Researcher: A lone phenylalanine stands out at this site, in a helix rich in alanine. The target is a bacterial VOC family protein: MDPRPALAIGHVSLRVSDVARAAAFYEALGLRPVMKSPGLAICELRGGTHLMLFRARGTPRKGPVRSFDFMVDDVEAFRAQLAAAGLAPADLRDDARGGHRYFEVTDPDGHALTVFSSHTSGRPV

The binder is a nanobody, numbered sequentially along its chain, and starts as: EVQLVESGGGLVQAGGSLRLFCAASGFTVSEYIIAWLRQAPGKRREWVALISSKGILNYADSVKDRFTISRDNAKNTVSLQMNSLKPEDTAIYFCARIGNNKITLWGQGTQVTVSS

Folding the sequences together gives this model.
């Protein structure tokens, strides 16, 4: 077994206009709820990374989230499940340069989240 | 034993119609997400349409308004009505069962060929 790196991403964050509404969206994406309060929700990704949903003081910035993205083992099946849940994911696209397939899904504040095909090649990470 | 079996493929002229059928055995289609996918020669497999257990429908932009997915619970089948067919719709069409973020079952596929 190859040794795994010691470091992992501990936290990523977004500013959201309505913490409860945002938390419900990320739970529908499949993140595990950890904590909810009026000013903060915490959701967990595979591997233990926390997504911090902080209440924004003003209107959150819309558009692509550039600070992080998501990866799933089966991007086609995952997109299908989001579509079946009514989350309106965009069509799959090819990233020919990087060899990934990906799609965007938009949260209630207009944050565009990118979901990529896995680059782990089935390795435990 | 669980299976999905596609039928209804064939050769059709551009502008024509075909109806594909996906018959399930060993499980109830209304309990799962069932999808149609297609793969043309030299291209990646792409999603075409899906129907959720709750009846939510979703279509790829390229087939929206031309294709209609439907489910017949009594016959335990899902079908794809394909109208206004174009040469770019030529592909092997597969039905698939989706669960737990995976494609859990594939059909063998049925060929659709649209001639110009």
């Amino acid at each position: 077994m190859d040794p795994r790196p010691a470091l992992a991403i501990g936290h990523v964050s977004l500013r959201v206009s309505d913490v409860a509404r945002a938390a419900a969206f990320y739970e529908a994406l499949g993140l595990r709820p950890v904590m909810k309060s009026p000013g903060l929700a915490i959701c967990e990704l595979r591997g233990g990374t926390h997504l911090m949903l902080f209440r924004a003081r003003g209107t959150p910035r819309k558009g692509p989230v550039r600070s992080f993205d998501f990866m799933v083992d089966d991007v086609e099946a995952f997109r299908a499940q989001l579509a079946a849940a009514g989350l309106a994911p965009a069509d799959l696209r090819d990233d020919a340069r990087g060899g990934h397939r990906y799609f965007e899904v938009t949260d209630p504040d207009g944050h565009a989240l990118t979901v990529f095909s896995s680059h782990t090649s089935g390795r435990p990470v | 034993e669980v299976q999905l079996v596609e039928s209804g493929g064939g050769l059709v002229q551009a502008g024509g119609s075909l109806r594909l059928f996906c018959a399930a055995s060993g499980f109830t289609v209304s309990e799962y997400i069932i999808a149609w996918l297609r793969q043309a020669p030299g291209k990646r497999r792409e999603w075409v349409a899906l129907i959720s257990s709750k009846g939510i429908l979703n279509y790829a932009d390229s087939v929206k308004d031309r294709f209609t997915i439907s489910r017949d619970n009594a016959k335990n089948t899902v079908s794809l009505q394909m109208n206004s067919l174009k040469p770019e719709d030529t592909a092997i069409y597969f039905c698939a069962r989706i669960g737990n973020n995976k494609i859990t079952l594939w059909g063998q596929g049925t060929q659709v060929t649209v001639s110009s």

How do the two meet?

Modeller: Every structure and binding outcome here is a computational prediction, with nothing measured. That phenylalanine is target F78, and the nanobody's CDR residues lie along its helix, from F78 to A84. In the binder's framework, W47 meets target E76 and A80, while R44 and R45 form salt bridges with target D94 and E76.

Researcher: With that design as the reference, the first round is S52F, in CDR2. What happens?

Modeller: The serine rests against target A84. With phenylalanine, predicted affinity falls sharply, and no reliable binding geometry emerges. There is probably too little room for a ring so close to the helix.

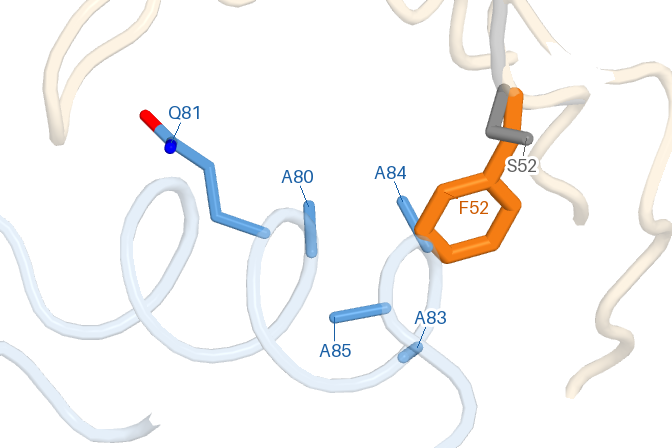
S52F overlaid on the earlier pose near target A83, A84 and A85, with the old side chain gray, the new one orange and target residues blue. Dashes in these pictures mark polar contacts in a single prediction; a bond that most other predictions lack is treated as absent in the text.

Researcher: What about I98R/N100F/N101S, all in CDR3?

Modeller: Binder I98 contacts target Q81, and N100 grazes it. Binder N101 lies against target F78 and has a backbone hydrogen bond with Q81. The predicted effect is strongly negative, leaving the complex uncertain. Added charge or bulk near Q81 could be responsible, but the mutations cannot be separated.

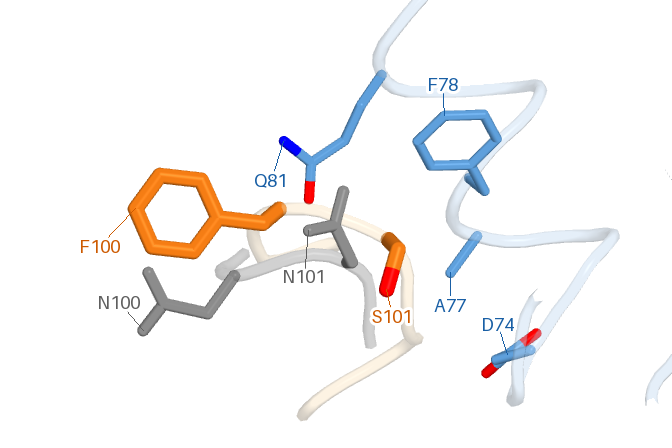
N101S and N100F overlaid on the earlier pose, with target A77, F78 and Q81.

Researcher: And S52G/G99E/N101A?

Modeller: Binder S52 sits on target A84, G99 skims Q81, and N101 meets F78 and Q81. This variant is predicted to bind more tightly and becomes the reference. A101 keeps the F78 contact and the backbone hydrogen bond, so neither needs the asparagine amide. G52 and E99 touch the target only lightly. Binder I56 now reaches target G86, while I98 loosens against Q81. Smaller side chains may let the loops settle differently, though no single mutation can take the credit.

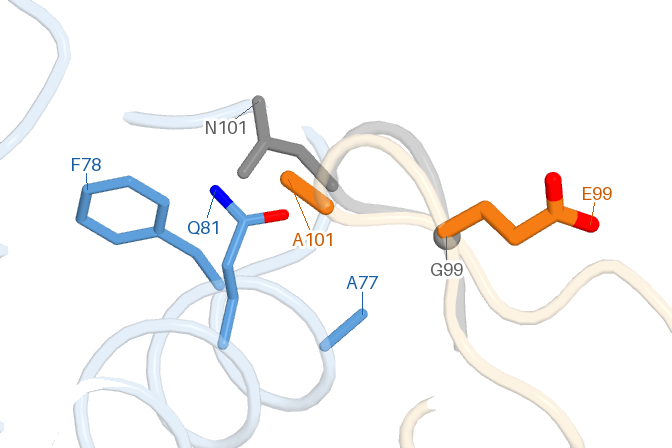
N101A and G99E beside target A77, F78 and Q81.

Researcher: How does G52V fare?

Modeller: The glycine just brushes target A84. Predicted affinity decreases greatly, and the nanobody cannot be placed with confidence. Even valine may be too wide here, since it branches right next to the backbone.

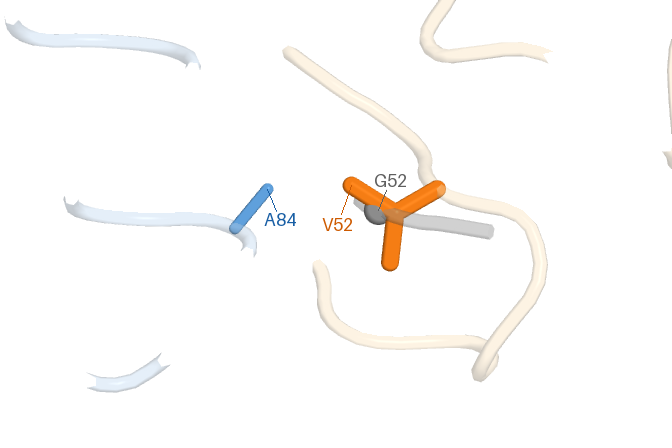
G52V beside target A84.

Researcher: What does G52R/I56R/I103W do?

Modeller: Binder G52 is near target A84, and I56 covers A84, A85 and G86 at the helix's end. I103, in CDR3, makes faint contact with target D74 and A77. The variant is predicted to bind far more weakly, with no dependable pose. Long, charged arginines seem ill suited to a small nonpolar patch, but this round cannot judge any mutation individually.

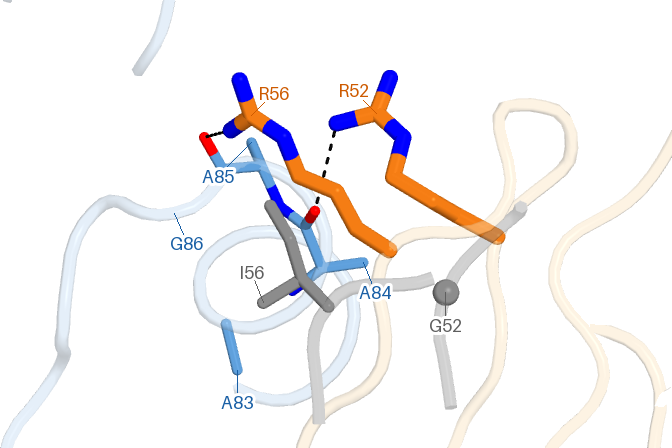
I56R and G52R near target A83, A84, A85 and G86.

Researcher: Then I103D, alone?

Modeller: The isoleucine sits at the fringe of target D74 and A77. Aspartate makes predicted affinity fall steeply, and the binding mode is unresolved. It removes a nonpolar side chain and brings negative charge toward target D74 and E76, so repulsion is plausible.

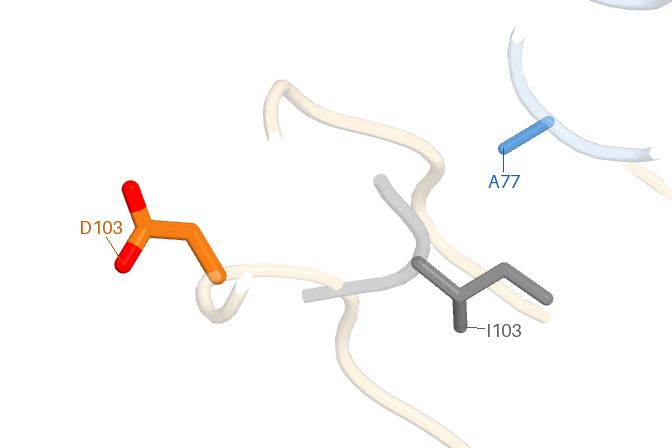
I103D overlaid on the earlier pose, with target A77.

Researcher: What comes of G52W?

Modeller: Again the starting point is glycine's light touch on target A84. The predicted effect is heavily negative, with no trustworthy arrangement of the chains. Together with phenylalanine and valine, this suggests a tight limit on size at binder position 52.

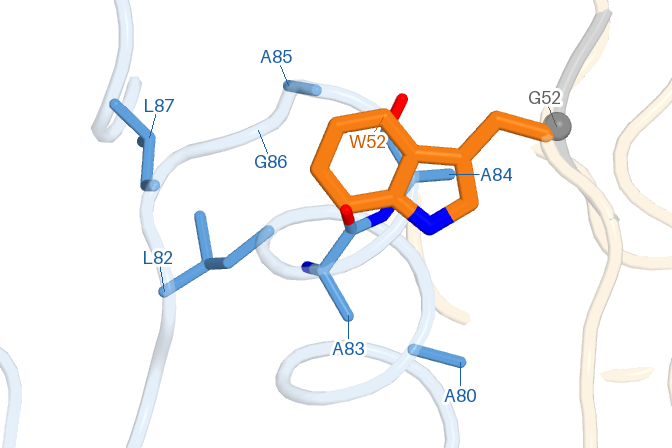
G52W overlaid on the earlier pose, with target residues including A80, A83, A84 and A85.

Researcher: And N100T, in CDR3?

Modeller: The asparagine only grazes target Q81. Predicted affinity is essentially unchanged, so the reference stays. Threonine makes the same marginal contact, and either small polar residue seems to serve at this edge of the interface.

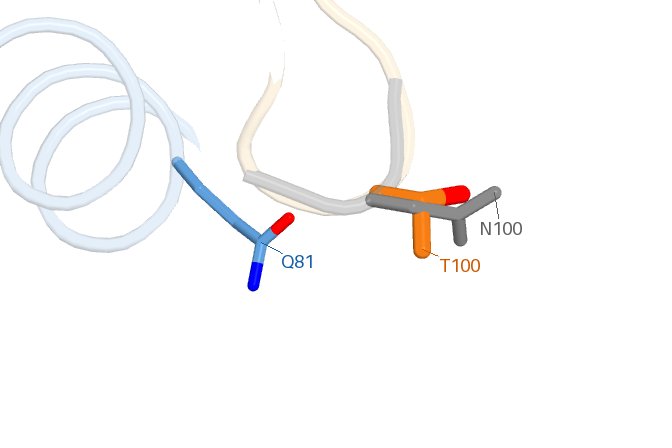
N100T beside target Q81.

Researcher: What happens with I56W?

Modeller: This CDR2 isoleucine lies over target A84, A85 and G86. With tryptophan the nanobody is predicted to bind much more weakly, and its placement becomes uncertain. The helix's end probably offers no recess for such a large, rigid ring.

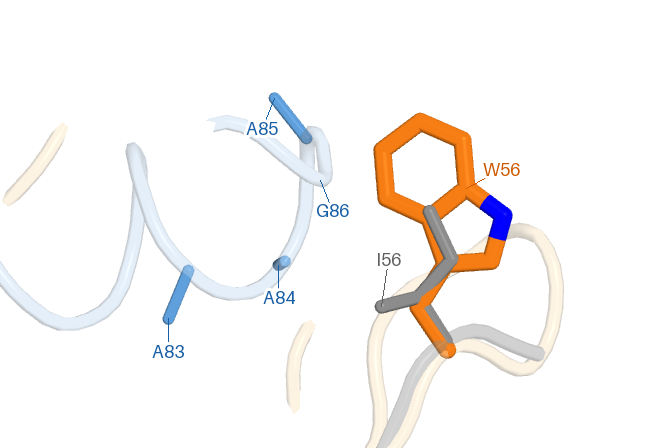
I56W overlaid on the earlier pose, with target A83 through G86.

Researcher: And with I56V?

Modeller: The same isoleucine contacts, target A84 through G86, are at stake. The predicted effect is about neutral, and the reference keeps I56. Valine holds on to A84 alone, which suggests that reaching A85 and G86 adds little and that a compact aliphatic side chain is enough.

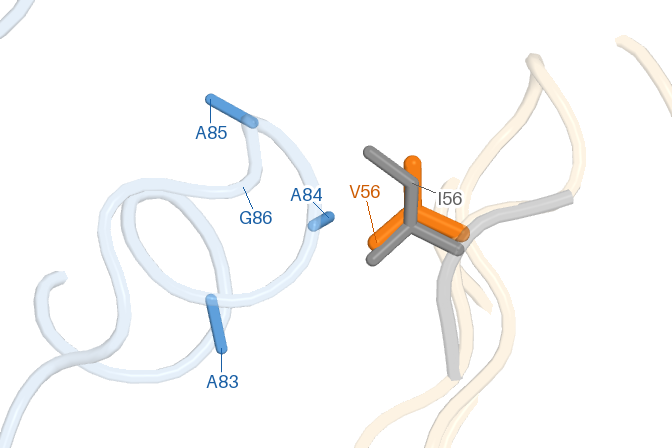
I56V beside target A83 through G86.

Researcher: What about Y59D, also in CDR2?

Modeller: The tyrosine has only a glancing contact with target D91. Predicted affinity decreases drastically, and no convincing complex forms. That contact hardly explains so large a change. Aspartate might repel D91, or losing the ring might unsettle the nanobody's own structure.

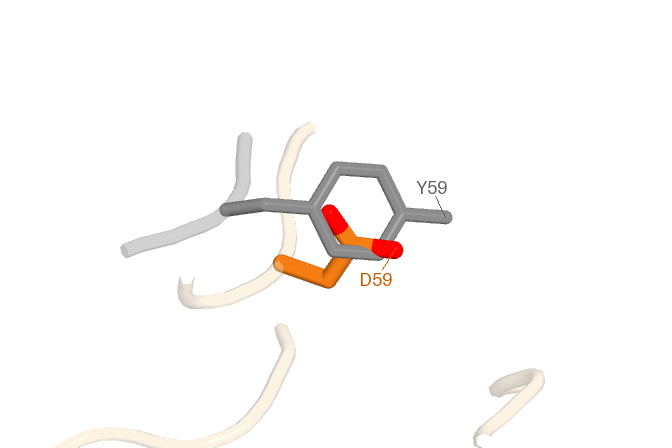
Y59D, with no target residue close enough to be drawn.

Researcher: How does I103W do by itself?

Modeller: The isoleucine, as before, skims target D74 and A77. Predicted affinity rises, and this becomes the reference. Tryptophan lies against target E76 and A77, and binder W47 gains a backbone hydrogen bond with E76. Hydrogen bonds from binder N58 to target R79 and from binder D61 to target D91 disappear. The broad ring probably covers helix surface that isoleucine cannot reach. This also points to the arginines as the likely trouble in G52R/I56R/I103W.

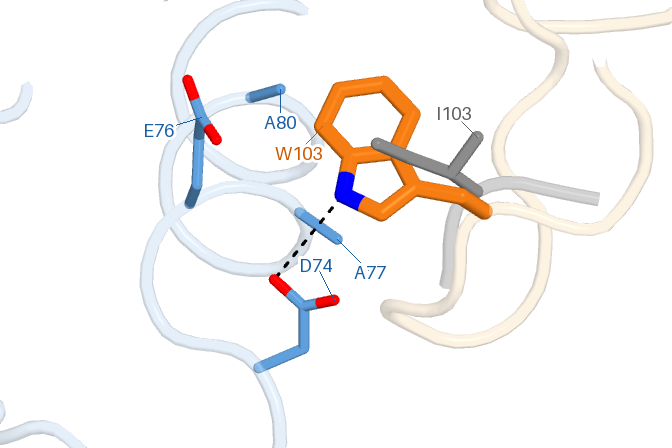
I103W beside target D74, E76, A77 and A80.

Researcher: What does I98V do?

Modeller: In the current reference, binder I98 only brushes target A77, A80 and Q81. The valine variant is predicted to bind more tightly and takes over as the reference. V98 sits against A77, and binder N58 recovers its hydrogen bond to target R79. Removing one carbon may let the helix seat more closely, which would also fit the poor prediction for the variant with arginine here.

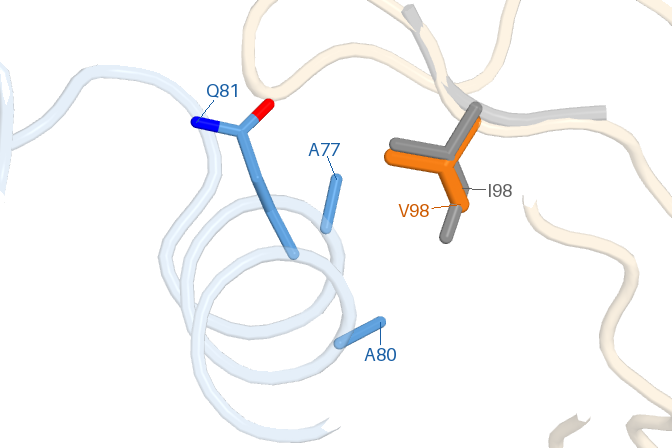
I98V beside target A77, A80 and Q81.

Researcher: And L50I/I56V/W103R?

Modeller: Binder L50, in CDR2, spans target A80, A83 and A84. I56 meets target A84 and A85, and W103 covers E76 and A77. Predicted affinity falls a long way, without a credible pose. I56V is neutral on an earlier reference, so suspicion rests on the shifted branch at 50 or the lost ring at 103. Arginine's charge might seem to suit target E76, but nothing here shows a benefit.

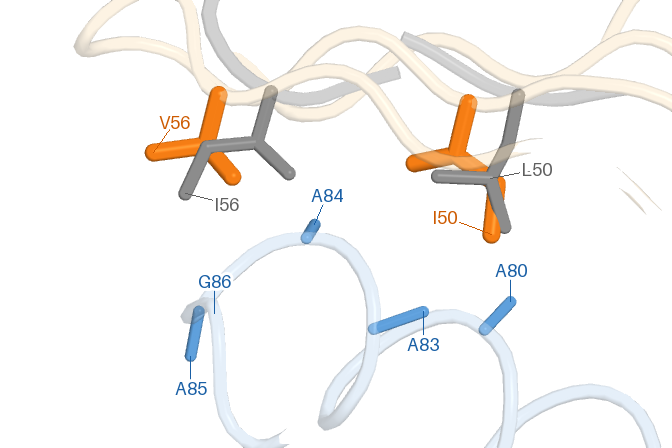
L50I and I56V near target A80, A83, A84 and A85.

Researcher: What about N58L, in CDR2?

Modeller: The asparagine hydrogen-bonds to target R79 and rests on A83. The predicted effect is strongly negative. Leucine keeps the A83 contact but cannot make the hydrogen bond. Binder W47 also loses its packing against target E76 and R79, and L50 loses A83. The amide probably helps hold its neighbours against the helix, though one earlier reference does well without that bond.

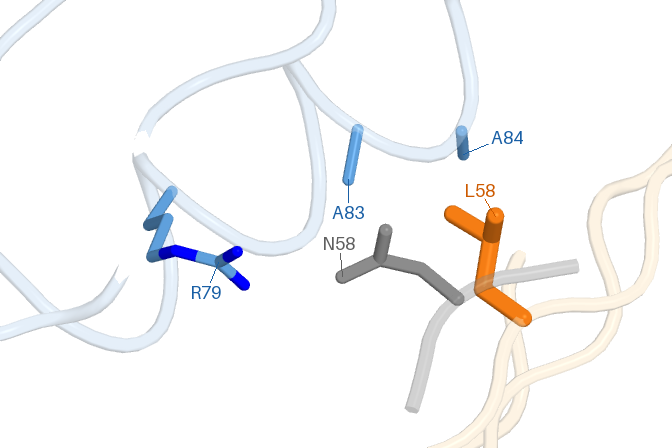
N58L beside target R79, A83 and A84.

Researcher: Which design is best overall?

Modeller: The one carrying S52G/I98V/G99E/N101A/I103W. It is predicted to bind much more tightly than the start, although confidence in its modelled interface is only moderate. Its sequence is: EVQLVESGGGLVQAGGSLRLFCAASGFTVSEYIIAWLRQAPGKRREWVALIGSKGILNYADSVKDRFTISRDNAKNTVSLQMNSLKPEDTAIYFCARVENAKWTLWGQGTQVTVSS

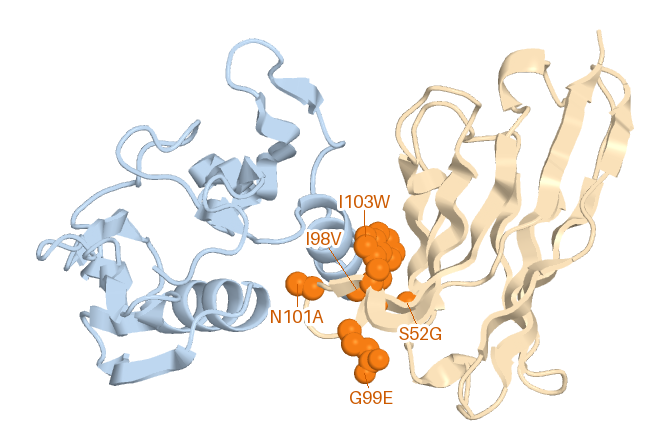
The final complex, with the target pale blue, the binder pale orange and side chains that differ from the start as orange spheres.

Researcher: So what does this target want from a binder?

Modeller: The predictions favor a close, mostly nonpolar fit along the target helix from E76 to A85. Its alanines stick out very little, so the binder apparently has to come close. Binder I33, L50 and I56 gather around target A84, with isoleucine or valine serving at 56 and only glycine or serine tolerated among the residues tried at 52. Valine at 98 suits target A77, and alanine at 101 suffices against F78. Bulk is favored at the helix's beginning, where binder W103 joins W47 against target E76.

Polar contacts complete the fit. The favored design has binder N58 hydrogen-bonded to target R79, binder R44 paired with target D94, and backbone hydrogen bonds from binder W47 and A101 to target E76 and Q81. The predictions argue against larger side chains at binder 52, tryptophan at 56, leucine at 58, and aspartate at 59 or 103, near the target's acidic residues.